# Mutating a minibinder against a PaREP1 family protein

The target is a PaREP1 family protein from Thermoprotei. Its site is a largely helical surface of mixed charged and hydrophobic residues, together with the N-terminal loop and a short stretch of strand.

Target sequence: MQELPKPWFDLQAYKKTRLLEAKYEAEIARKFLDEGLIRNAAGKTYQAWKALVAGIAVDHRDKLKGLFTGKIKIKGGKMIEKVDWVIAIMPSTALKIVSQVIGGEISLYTNLALLIHQYQYNGPDKEGIVSPYTNDEIAKNDIILLLNEIEKILSTYS

Starting binder, 66 residues: MTLEERVRQKASKLLREAKKKGKYKLSVKARIAIALEIDEKFKDNFPQYKSAFDILREIEIYEDID

Every structure and binding outcome here is a computational prediction, and none comes from an assay.

At the start, binder helix 2 lies against target Leu20, Tyr24 and Ile28, and the following loop passes target Asn40 and Gln47. Helix 3 runs across target Arg18 and Glu21 to Ile74 and Lys75. Each step mutates the baseline, the best design so far, and is compared with it.

## Step 1: L26V

L26V is predicted to improve binding and enters the baseline. This binder loop residue only grazes target Gln2, whether as leucine or as the shorter valine, so the contacts do not explain the gain.

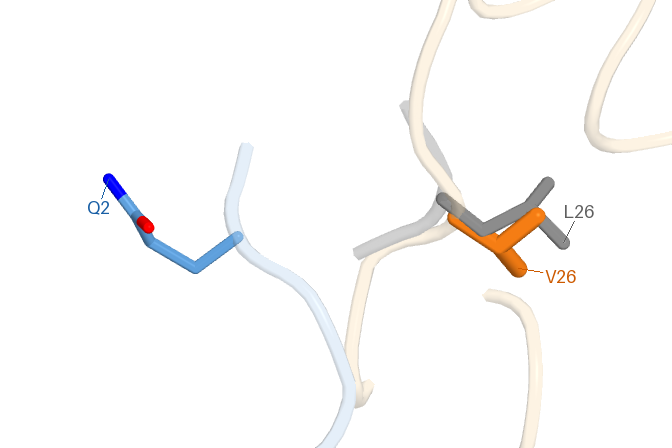
L26V beside target Gln2, with the old side chain gray, the new one orange and the target's residues blue. Only one of the repeated predictions is pictured each time, with dashes for its possible hydrogen bonds; only those that persist from model to model count as bonds in the text.

## Step 2: D54G/Y62F

D54G/Y62F scores far below the baseline and is dropped. The variant cannot be placed reliably on the target. In the baseline's helix 3, Asp54 forms salt bridges with target Arg18 and Lys50, while Tyr62 rests on target Ile74 and hydrogen-bonds to Trp85. Glycine removes the charge and may loosen the helix, and phenylalanine lacks the hydroxyl. Either could be responsible.

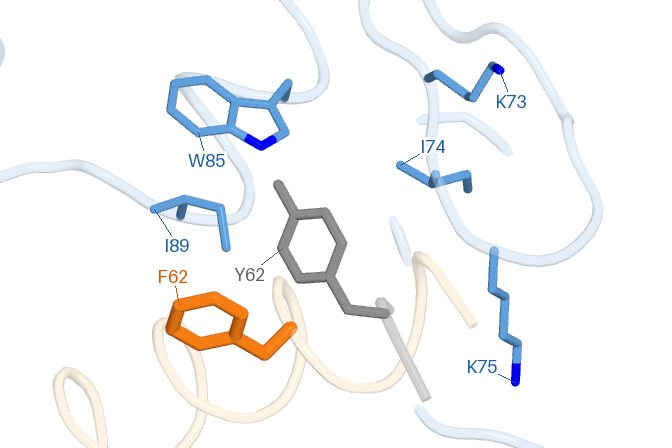
Y62F laid onto the baseline pose, near target Ile74, Lys75 and Trp85.

## Step 3: R31L/I61W

R31L/I61W is expected to hurt, so the baseline stands. Binder position 31, in helix 2, touches target Leu4 either way. In helix 3, Trp61 reaches target Leu4, Ala88 and Ile89 but gives up isoleucine's contact with Ile74 and its main-chain hydrogen bond with Lys75. Binder Tyr62 also loses both partners, suggesting that the bulky indole displaces the helix end, though neither mutation is tested alone.

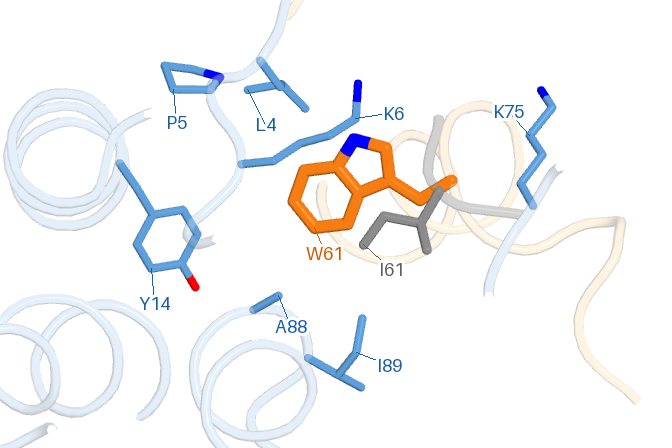
I61W among target Leu4, Lys6, Lys75, Ala88 and Ile89.

## Step 4: R31Y/Y49D

With R31Y/Y49D the design is more likely to bind, by the model, and both mutations are kept. Binder Tyr31 retains target Leu4 and adds Glu3. In the binder's loop, Tyr49 only skims target Gln120, whereas Asp49 bonds through its backbone to target Lys50, whose charge may suit an acid. Binder Ala35, Leu36 and Asp39 also engage target Tyr24, while contacts with target Leu20, Ile28 and Glu35 lapse. The credit belongs to the pair.

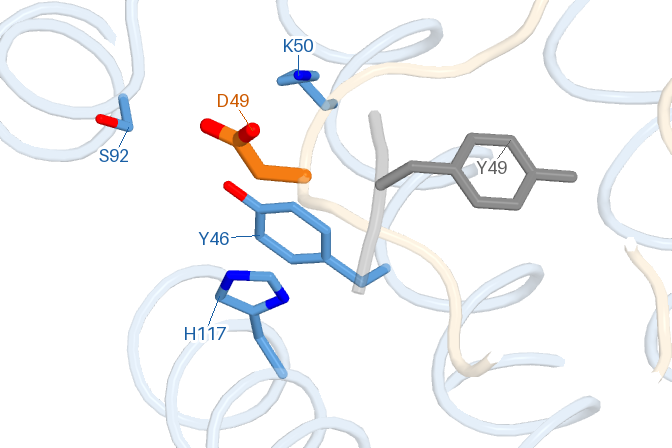
Y49D with the old binder laid onto the new pose, near target Tyr46, Lys50, Ser92 and His117.

## Step 5: F53M

F53M scores about level with the baseline and is not adopted. In binder helix 3, Phe53 lies against target Glu21 and Tyr24; the flexible methionine keeps Glu21 and exchanges Tyr24 for Leu4. Helix 2 trades several contacts with target Tyr24 for Leu20 and Ile28, so gains and losses may cancel.

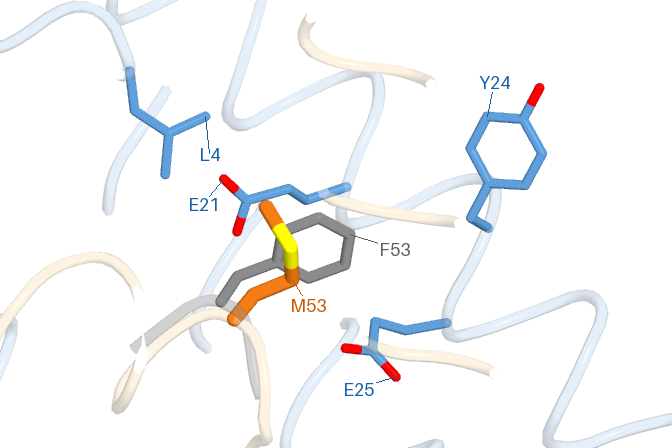
F53M with target Leu4, Glu21, Tyr24 and Glu25.

## Step 6: K50G/E60V

K50G/E60V is predicted to impair binding severely and is discarded. Binder Glu60, in helix 3, forms a salt bridge with target Lys6, hydrogen-bonds with Leu4 and Lys75, and touches Glu3. Valine offers only a nonpolar contact with Leu4. In the binder's loop, Gly50 loses the backbone bond to target Gln47, and the whole pose shifts. Lost polar anchoring and a floppier loop are both plausible causes.

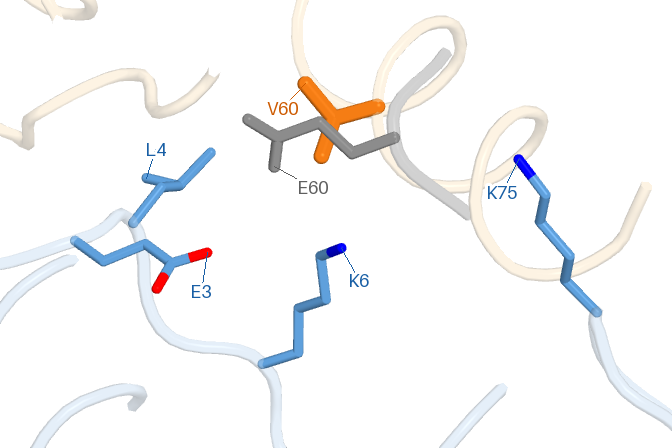
E60V beside target Glu3, Leu4, Lys6 and Lys75.

## Step 7: D49W/E60F

D49W/E60F is far inferior by the score and is set aside. No dependable binding pose emerges. Large aromatics replace two binder acids, Asp49 beside target Lys50 and Glu60 beside target Lys6. The rings probably suit these charged surroundings poorly, but their effects cannot be separated.

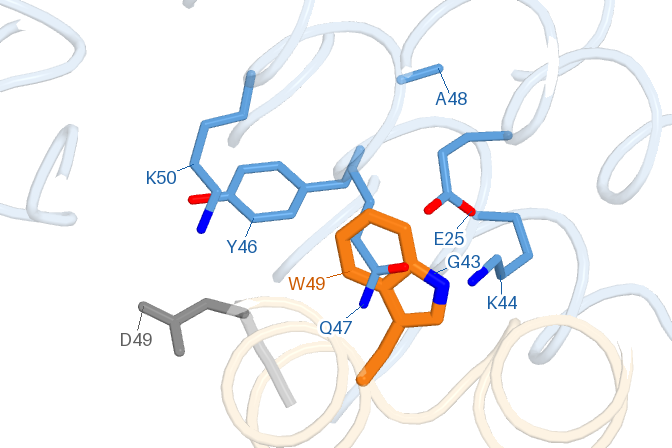
D49W laid onto the baseline pose, near target Lys44, Tyr46, Gln47 and Lys50.

## Step 8: V26N/I32M

V26N/I32M leaves predicted binding about unchanged, and neither mutation is kept. Binder Asn26 loses valine's faint touch on target Gln2, which binder Ser27 now contacts. In helix 2, Met32 leans on target Leu20 where isoleucine meets Tyr24, apparently an even exchange of hydrophobic contacts.

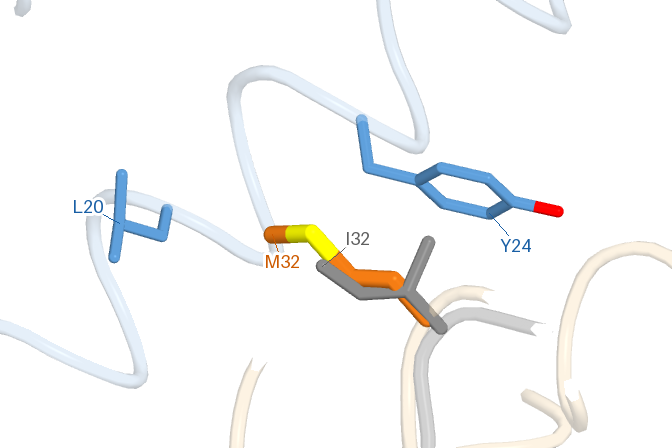
I32M with target Leu20 and Tyr24.

## Step 9: R57L/E58H

R57L/E58H is much less likely to bind, by the model, and is rejected. In binder helix 3, Arg57 stretches across target Leu4, Lys6, Tyr14, Arg18 and Ala88 and forms a salt bridge with Glu21. Leucine retains only Leu4 and Lys6, and helix 2 loses contacts with target Tyr24. Binder position 58 hardly reaches target Ile89 in either form, so losing arginine is the likelier cause, though unproven.

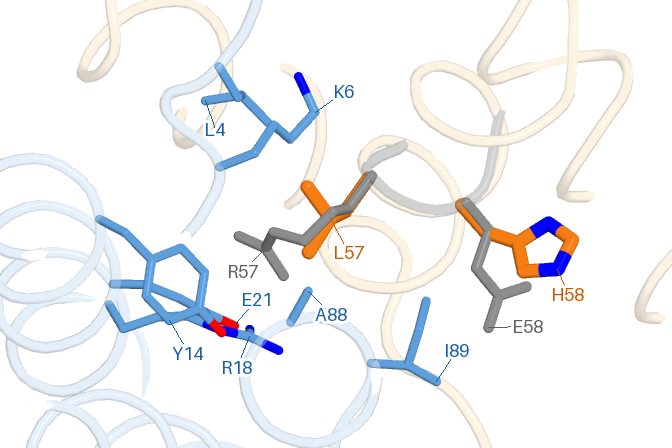
R57L/E58H among target Leu4, Lys6, Tyr14, Arg18, Glu21 and Ile89.

## Step 10: Y24M

Y24M is expected neither to help nor to hurt, and the baseline stays. The binder's own Tyr24, in a loop, just brushes target Gln2, and methionine finds no lasting partner. There seems to be little interface to lose here.

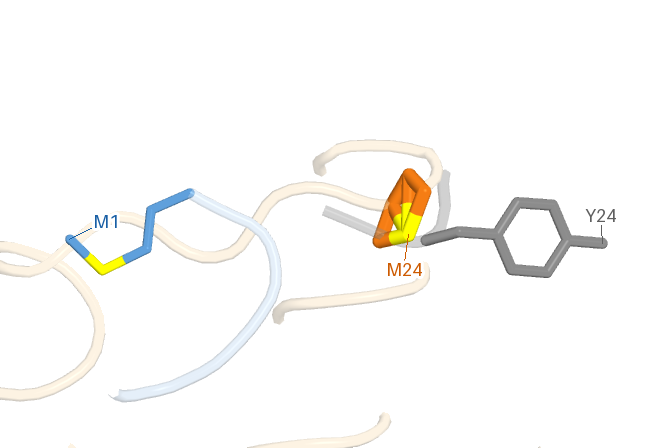
Y24M on the binder, near target Met1.

## Step 11: L36Y/Q48L

L36Y/Q48L scores above the baseline and replaces it. Binder Tyr36 keeps the backbone bond to target Tyr24 and adds packing against Tyr24 and Ile28, while its helix 2 neighbors Ala35 and Asp39 gain contacts on the same patch. In the binder's loop, Leu48 keeps the backbone bond to target Gln47 and adds one to Gln120. Fuller coverage of the hydrophobic patch, a better-seated loop or both may explain the gain.

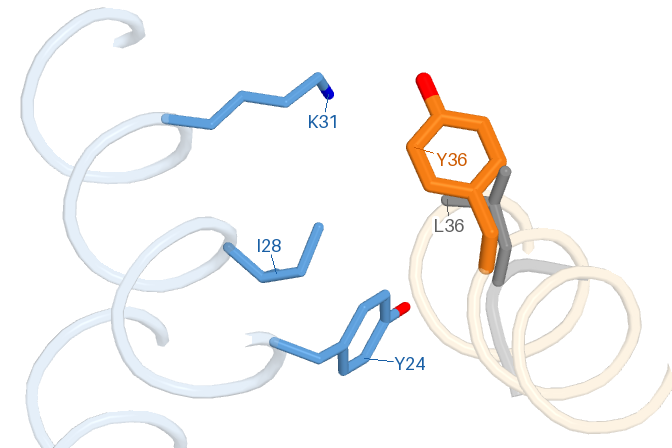
L36Y beside target Tyr24, Ile28 and Lys31.

## Step 12: S51T

S51T is predicted to impair binding, so serine stays. In the binder's loop, threonine keeps the contact with target Gln47 and adds Glu25. However, binder Tyr36 loses its packing against target Tyr24, binder Asp39 leaves target Ile28, and binder Asn45 loses its bond to target Asn40. The extra methyl may nudge the loop and helix 2 out of place.

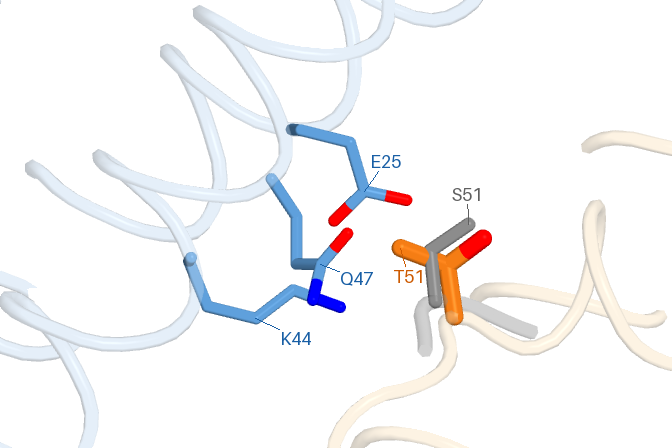
S51T with target Glu25, Lys44 and Gln47.

## Step 13: E40M/F46P

By the score, E40M/F46P roughly ties with the baseline, and it is not carried forward. In binder helix 2, Met40 replaces a salt bridge to target Lys31 with packing against Lys31 and Phe32, and removes a like charge near target Glu35. In the binder's loop, Pro46 gives up phenylalanine's contact with target Arg39, while binder Pro47 gains target Asn40 and Gly43. These changes may offset one another.

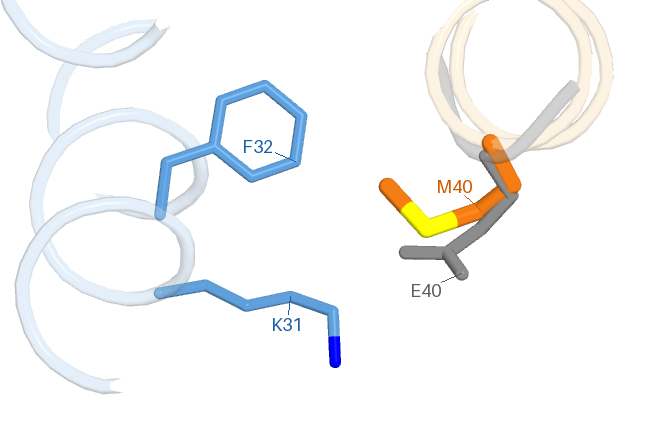
E40M beside target Lys31 and Phe32.

## Step 14: N45Y/K50Q

N45Y/K50Q is expected to hurt greatly and is dropped. Binder loop residues Asn45 and Lys50 bond through their backbones to target Asn40 and Gln47, respectively. Both bonds fade to glancing contacts, and bonds to target Met1 and Gln2 also disappear. The original side chains may help shape the loop so that its backbone meets the target.

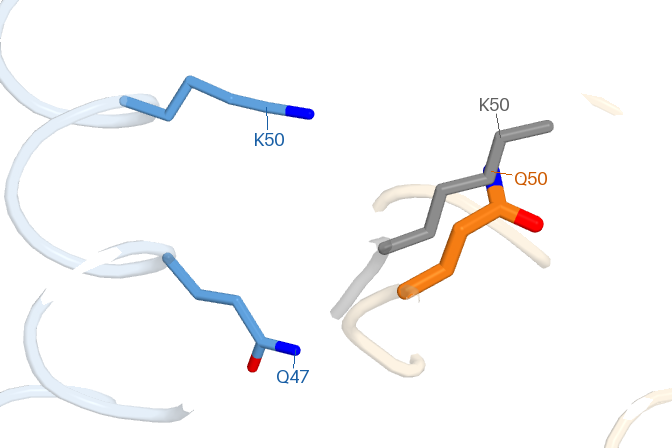
K50Q on the binder, near target Gln47 and Lys50.

## Step 15: E60Y

E60Y scores far below the baseline, which keeps glutamate. Binder Tyr60 lies against target Leu4 and Lys6 but lacks the salt bridge to Lys6 and the hydrogen bonds to Leu4 and Lys75. Contacts with target Met1 and Gln2 are lost too. This mutation isolates position 60 and suggests, in line with the valine and phenylalanine variants, that packing cannot replace the polar network.

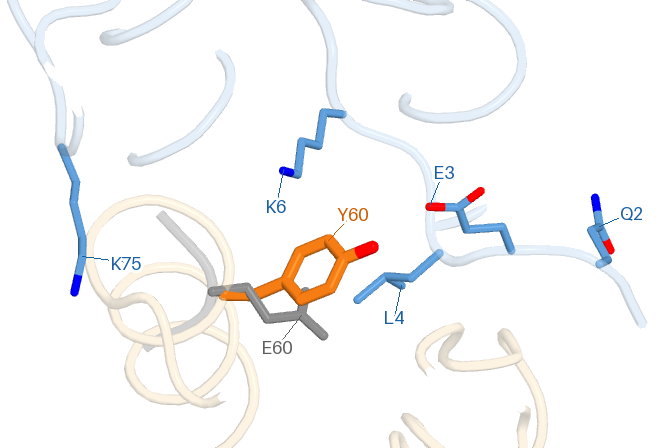
E60Y among target Gln2, Glu3, Leu4, Lys6 and Lys75.

## Step 16: D54R

D54R makes the design far less likely to bind, by the model, and is rejected. Binder Asp54 pairs with target Arg18 and Lys50, whereas the variant has no trustworthy pose. A positive charge facing both probably turns attraction into repulsion, and loss of the acid would also fit the earlier glycine variant.

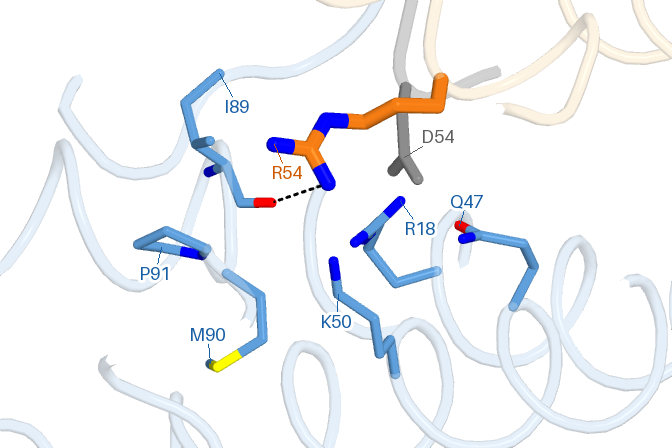
D54R with target Arg18, Gln47, Lys50 and Ile89.

## The final design

The best design carries L26V/R31Y/L36Y/Q48L/Y49D, from steps 1, 4 and 11. It is far superior to the start by the score, and its interface is predicted with confidence.

Final sequence: MTLEERVRQKASKLLREAKKKGKYKVSVKAYIAIAYEIDEKFKDNFPLDKSAFDILREIEIYEDID

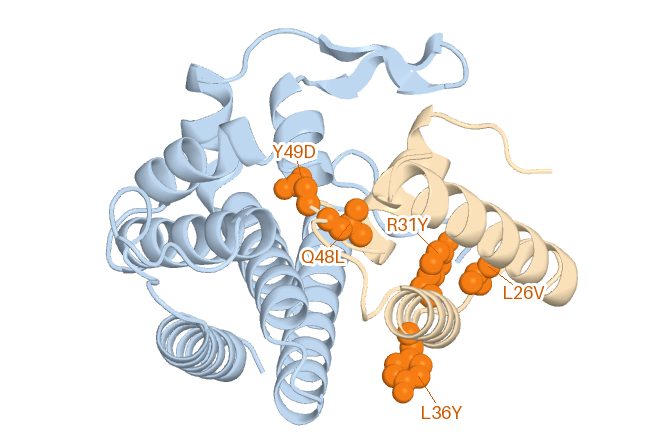
The whole final complex, with the target pale blue, the binder pale orange and side chains that differ from the start as orange spheres.

## What this target wants from a binder

On binder helix 3, the predictions favor complementary charges: Asp54 facing target Arg18 and Lys50, Glu60 facing target Lys6, and Arg57 facing target Glu21. Single mutations support the two acids, while the case for arginine rests on a paired change. Binder Ile61 and Tyr62 hold the helix end against target Lys75 and Trp85.

On helix 2, they favor aromatic coverage, with binder Tyr31 on target Met1 and Leu4, and binder Tyr36 on target Tyr24 and Ile28. Each tyrosine arrives with a loop mutation, so its own contribution is uncertain.

In the connecting loop, they favor keeping the backbone bonds of binder Asn45, Leu48 and Lys50, a small serine at 51 and an acid at 49. In the final model, that acid forms a salt bridge with target Lys50 and hydrogen bonds with target Ser92 and His117.

Binder positions 24, 32, 40 and 53 tolerate methionine with no predicted gain. The changes to avoid, by these predictions, are removing or reversing the charges at 54, 57 and 60, adding bulk at 51 or probably 61, and disturbing the loop's backbone bonds.